# Mutations in a minibinder against a Pentapetalae polyprotein

The target is a polyprotein from Pentapetalae, possibly a single domain of it.

Target sequence: MPHGKTIDVQFNNRNQAIGKEGRNLASFLGIIARNPKLTPLNIDDWRSFDQDQKKKLVELVRRKFSIPARGEDFVKTSLGKKLKDYKCELRCKYMTRYKTIDALIKSKPTRIPMDQWIGLVSYWLSDKGKVTTLEKTNT

Starting minibinder, 63 residues: MEELFKKVLRVFKTPQEQKSFFALLKYGKKNKSLREFALKELKRRGFSKSEVKKFEKYLKEPN

All structures and binding effects described here are computed predictions, not laboratory measurements.

Mutant 1. Against the target, the Y27W+L34K+F37L form is predicted to perform far worse than the parent sequence, here the starting design. In the parent, Y27 on helix 2 hydrogen-bonds to target N42 and lies against I118, G119 and S122. On helix 3, L34 meets target I101, I118 and S122, and F37 meets I101, D102 and I105. The mutant has no reliable bound model. Losing the tyrosine hydroxyl and placing a charge among isoleucines are both plausible causes.

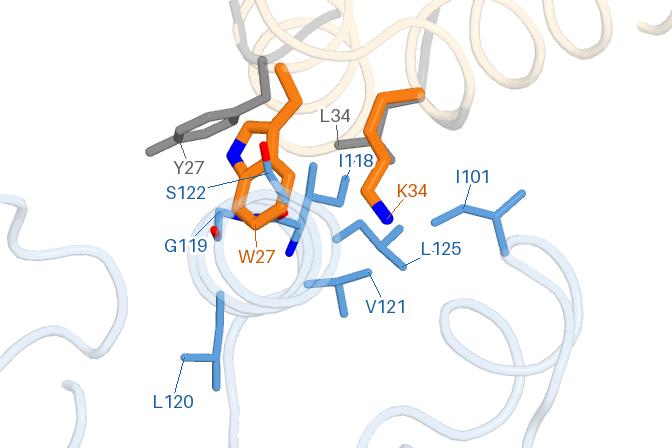
Y27W and L34K overlaid on the parent pose near target I101, I118 and S122, with old side chains gray, new ones orange and target residues blue. Here and below, any dashes link polar atoms that lie close in one sampled model; the text counts only contacts that most of the models share.

Mutant 2. Under F37H+R44K, the modelled interface becomes weaker. The binder shifts, and its smaller, more polar H37 rests on target M114 instead of I101, D102 and I105. Binder K19 trades its salt bridge with target D115 for one with D44, S20 leaves M114, and both Q16 and S20 reach target N42. Binder position 44 makes no lasting contact in either form, so a loosened anchor at 37 is the likelier explanation.

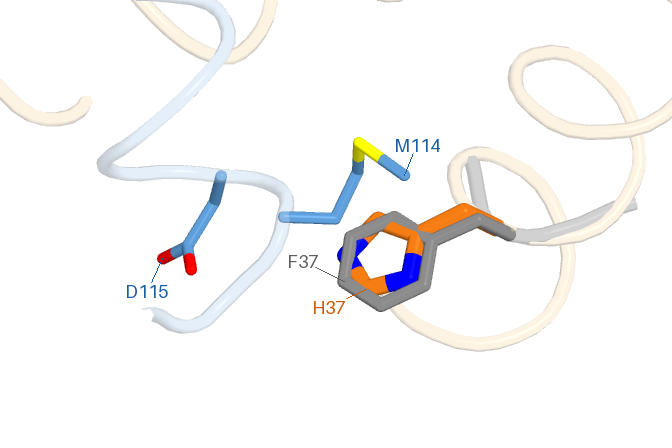
F37H near target M114 and D115, with the parent overlaid on the new pose.

Mutant 3. The predicted binding verdict for A23K+L24F+S33D is much worsened. In the parent, A23 sits against target D115 and I118, L24 also touches I118, and S33 only grazes I101. No dependable pose emerges for the mutant. Two larger side chains on helix 2 may crowd the surface around I118.

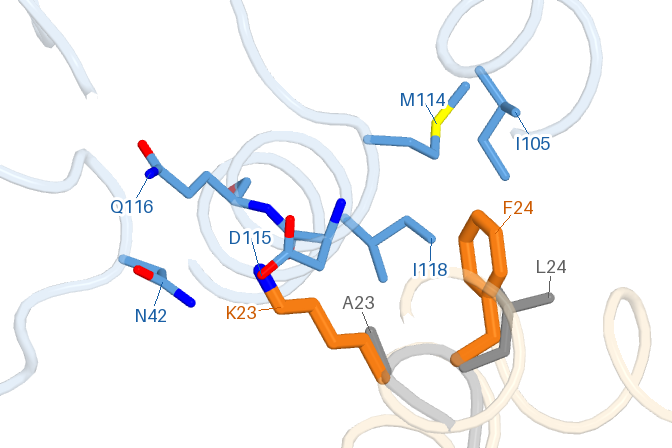
L24F and A23K overlaid on the parent pose near target I105, D115 and I118.

Mutant 4. The binder is changed by F37H+E41Q, and severe impairment of binding is predicted. E41, on helix 3, has no regular partner in the parent, whereas F37 covers target I101 and I105. The complex can no longer be modelled with confidence. Reduced nonpolar contact at 37 may contribute, but the contacts do not explain why the loss is so large.

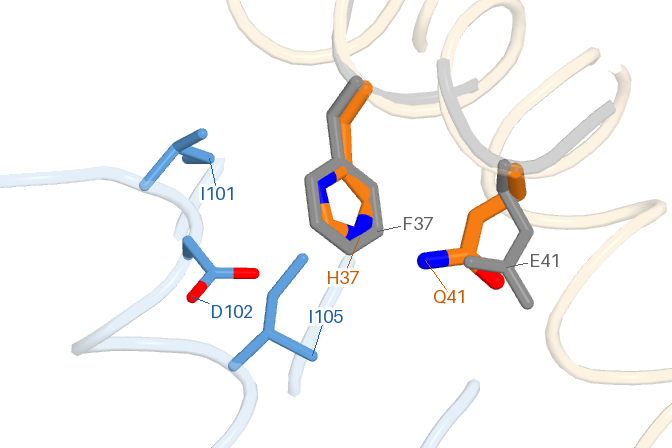
F37H and E41Q overlaid on the parent pose near target I101, D102 and I105.

Mutant 5. F37H+K49E is classed as strongly affinity-lowering in the prediction. The charge reversal falls on helix 4, where binder K49 has no stable target contact, and the binder's placement becomes uncertain. Suspicion again falls on histidine at 37, though it has not been tested alone.

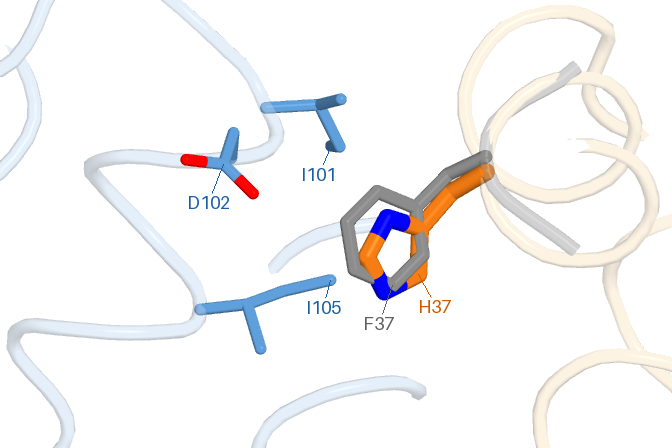
F37H overlaid on the parent pose near target I101, D102 and I105.

Mutant 6. The E17S+N31Y+F37N form is expected to perform far worse than the parent sequence. Binder E17 makes no persistent contact, but N31, in the loop between helices 2 and 3, hydrogen-bonds to the backbone of target S122. A bulky tyrosine may not reproduce that bond, and asparagine at 37 offers little nonpolar surface. No convincing complex results.

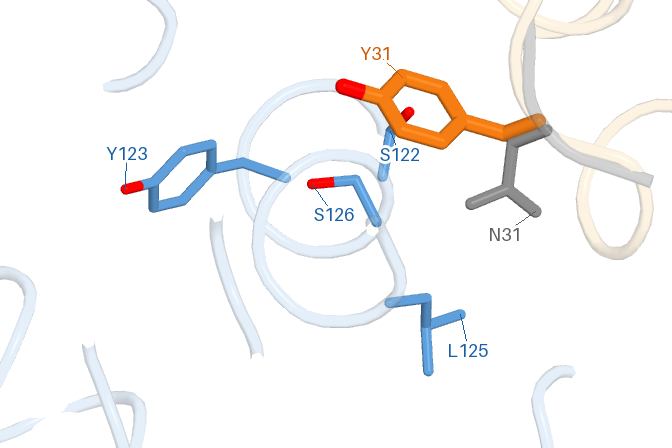
N31Y overlaid on the parent pose near target S122, Y123, L125 and S126.

Mutant 7. Under F37Y+P62K+N63Q, the predicted interface becomes much weaker, and the pose is unresolved. The binder's last two residues do not engage the target in the parent. Tyrosine keeps the ring at 37 but adds a hydroxyl that may fit poorly beside target I101 and I105. An indirect effect of the terminal mutations cannot be excluded.

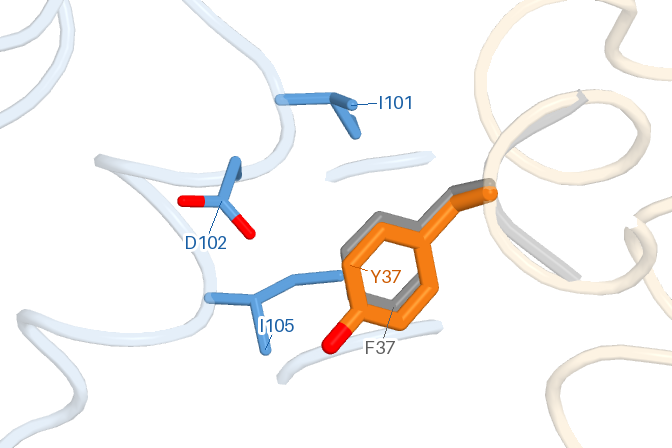
F37Y overlaid on the parent pose near target I101, D102 and I105.

Mutant 8. For K19L+A23V+S33D, the computed verdict on binding is much worsened. Leucine cannot keep the salt bridge from binder K19 to target D115, and branched valine needs more room than A23 beside I118. Aspartate at 33 also puts a charge near target I101. With no trustworthy pose, these possible costs cannot be separated.

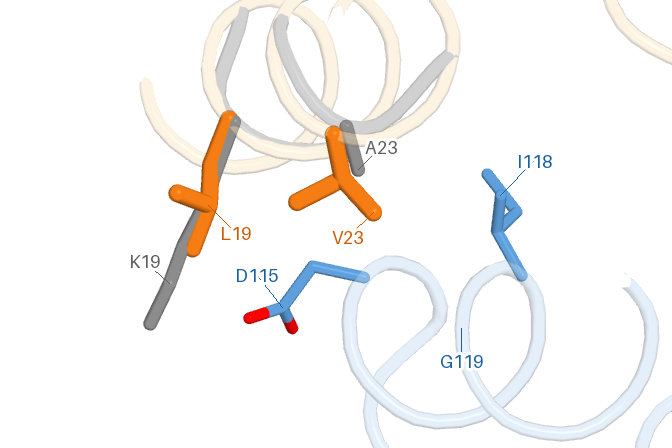
A23V and K19L overlaid on the parent pose near target D115, I118 and G119.

Mutant 9. The binder is changed by K19H+A23Y+F37W, with a large predicted impairment of binding. Histidine, short and mostly neutral, is a poor substitute for lysine opposite target D115. Larger rings at binder positions 23 and 37 may also hold the helices away from the target's isoleucines. The mutant finds no well-defined placement.

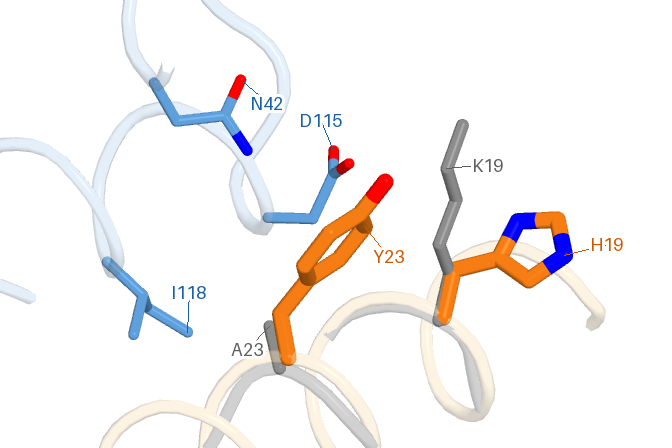
A23Y and K19H overlaid on the parent pose near target N42, D115 and I118.

Mutant 10. Q16H+N31Q+F37N is predicted to be sharply affinity-lowering. Binder Q16, on helix 2, has no settled contact to lose. Glutamine at 31 keeps the amide but lengthens its reach, possibly spoiling the bond to the target S122 backbone, while F37N again removes a ring from the nonpolar patch. The bound arrangement is uncertain.

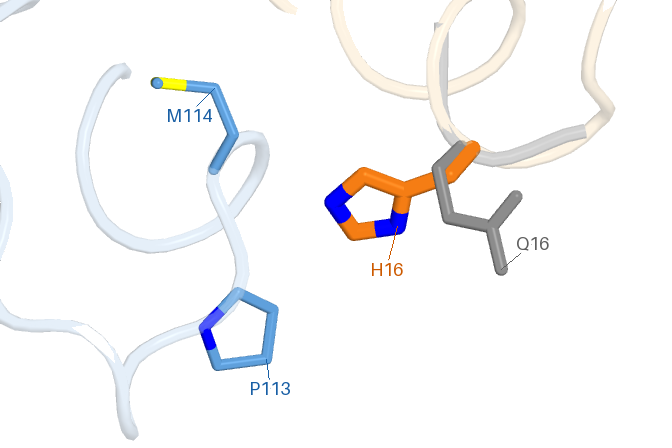
Q16H overlaid on the parent pose near target P113 and M114.

Mutant 11. Against the target, the K19R+A23Y+Y27L form is modelled as far worse than the parent sequence and lacks a credible pose. Arginine preserves the charge facing target D115, but leucine at 27 cannot hydrogen-bond to target N42. Position 23 is enlarged too, so crowding near I118 is another candidate cause.

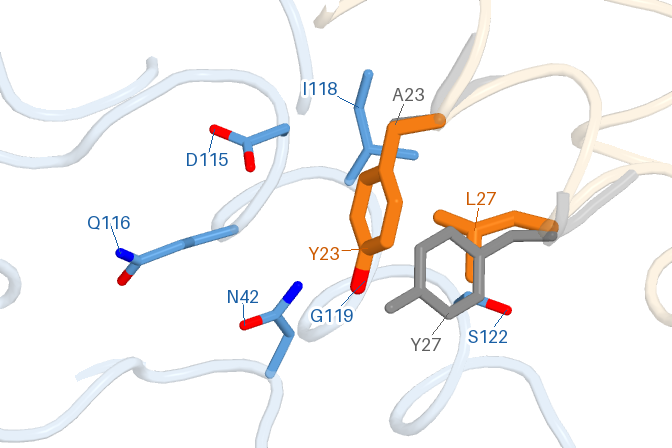
Y27L and A23Y overlaid on the parent pose near target N42, D115, I118 and S122.

Mutant 12. Under K19E+N31R+L34S, the interface is expected to become much weaker. Glutamate sets a like charge opposite target D115, arginine replaces the compact amide bonded to S122, and serine withdraws most of the leucine's cover from I101 and I118. Any of these could explain the absence of a reliable complex.

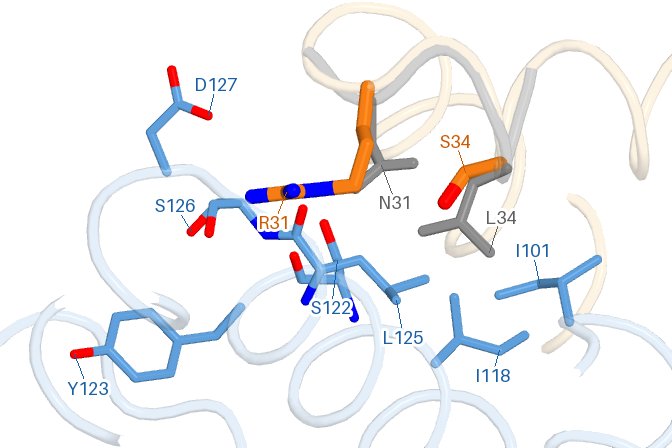
L34S and N31R overlaid on the parent pose near target I101, I118, S122 and L125.

Mutant 13. The modelled binding verdict for L34I+F37A is much worsened, with no clear pose. Both binder residues touch target I101 in the parent. Isoleucine stays nonpolar but branches closer to the backbone, and alanine probably leaves a gap over I101 and I105.

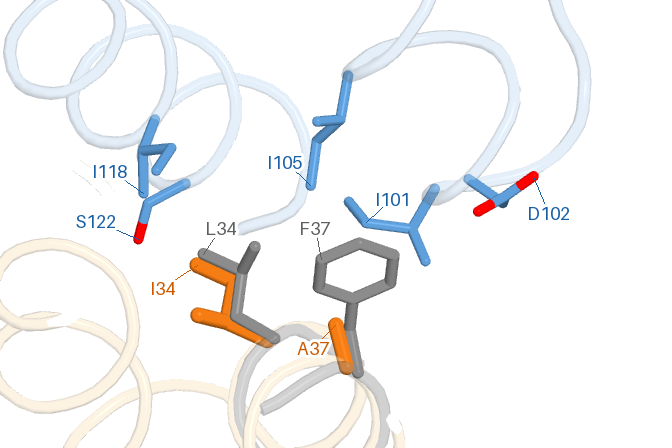
L34I and F37A overlaid on the parent pose near target I101, I105 and I118.

Mutant 14. The binder is changed by Q16R+F37H+R44K, and a large enhancement of binding is predicted. Where Q16 had no stable partner, R16 hydrogen-bonds to the backbone of target I105 and lies against M114, despite the like charge of nearby K108. Binder H37 touches target I101 and hydrogen-bonds to D102, which K44 just brushes. Binder K19 and A23 leave target D115, K19 moving to M114, while K26 takes over the salt bridge and L24 gains I105. This mutant differs from mutant 2 only by Q16R, so arginine accounts for the recovery in this background. Its long side chain probably secures a pose in which histidine can fit. All three mutations enter the parent sequence.

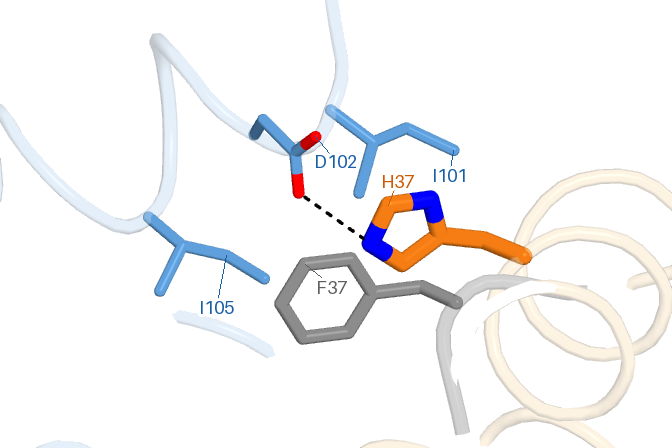
F37H near target I101, D102 and I105.

Mutant 15. R16K+S20A+Y27V is classed as strongly affinity-lowering by prediction, and its pose is uncertain. In the new parent, Y27 hydrogen-bonds to target N42 and to both the side chain and backbone of D115, bonds that a valine side chain cannot make. Lysine at 16 keeps the charge but lacks arginine's broad hydrogen-bonding group, and S20A alters a contact with target M114. Their separate effects are unknown.

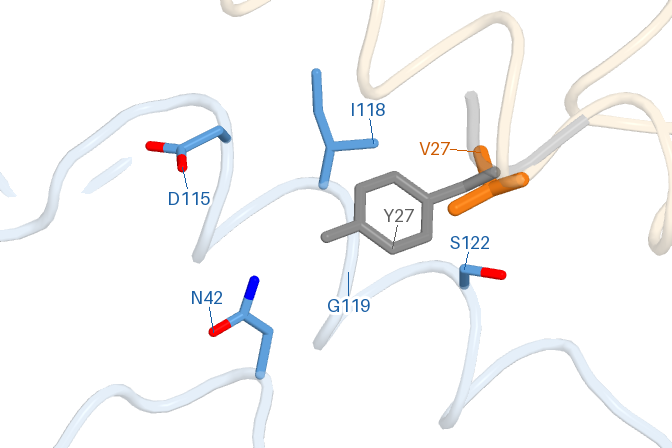
Y27V near target N42, D115, I118, G119 and S122.

Mutant 16. The L34S+E41H form is predicted to perform far worse than the parent sequence. Binder E41 now lies near target D102, so replacing it could relieve repulsion. Serine, however, gives up much of the leucine surface that meets target I101 and S122. No dependable complex is obtained, and the lost packing may outweigh any relief.

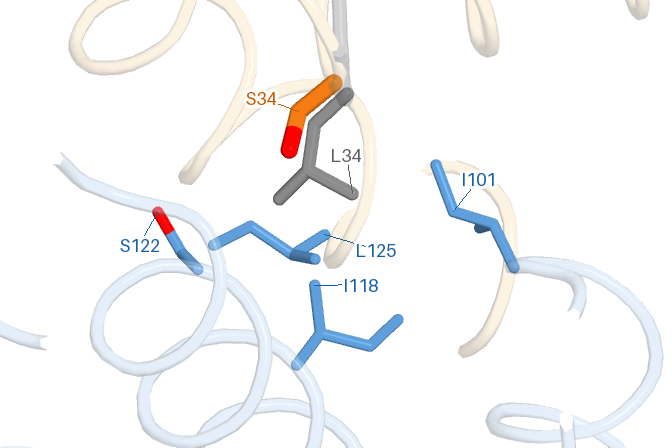
L34S overlaid on the parent pose near target I101, I118, S122 and L125.

Mutant 17. Under L42A+K49E, the predicted interface becomes stronger. Neither binder position, on helices 3 and 4 respectively, has a lasting target contact before or after, so the contacts do not explain the gain. K49E also occurs in mutant 5 and is evidently not harmful in every background. Both mutations are kept.

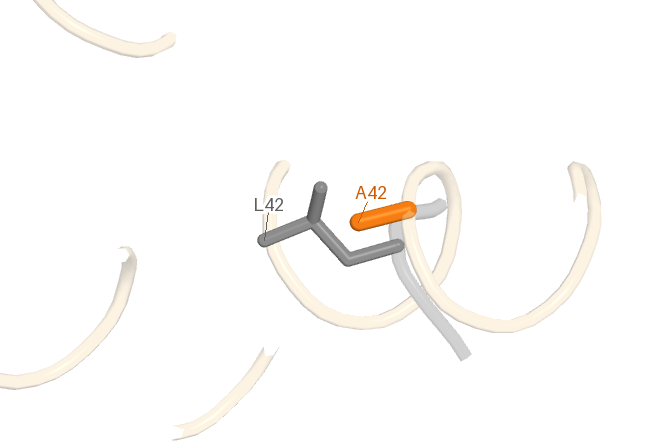
L42A in the binder, with no target residue close enough to be drawn.

The best design is mutant 17, which carries Q16R+F37H+L42A+R44K+K49E. It is predicted to bind far better than the starting design, with a confidently modelled interface.

Final sequence: MEELFKKVLRVFKTPREQKSFFALLKYGKKNKSLREHALKEAKKRGFSESEVKKFEKYLKEPN

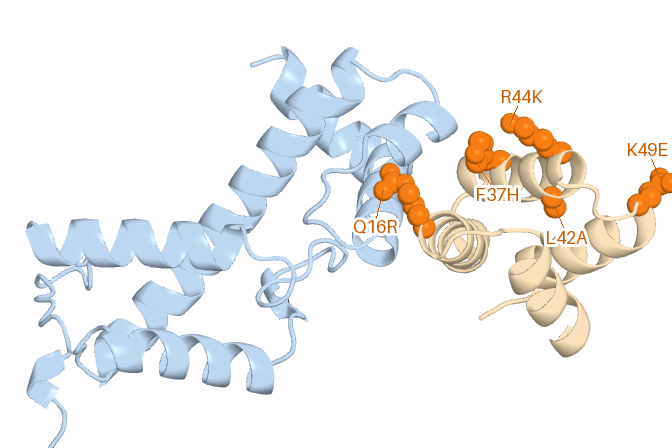
The whole final complex, with the target pale blue, the binder pale orange and side chains that differ from the start as orange spheres.

The predictions favor a binder that covers target I101, I105, M114 and I118 and surrounds that patch with polar contacts. The best-supported choice is arginine at binder position 16, which finally bonds to the backbones of target I105 and K106. Helix 2 also supplies K19 and S20 against M114, small A23 and nonpolar L24 against I118, K26 paired with D115, and Y27 bonded to N42 and D115. Beyond it, the favored residues are asparagine at 31 for the target S122 backbone and leucine at 34 for I101. Histidine at 37, facing target I101 and D102, fares well only alongside R16 and is not shown to surpass phenylalanine.

The predictions argue against enlarging binder position 23, replacing Y27 or N31, making position 34 polar, or shrinking 37 to alanine or asparagine. These cautions are inferences, since every mutant combines several mutations.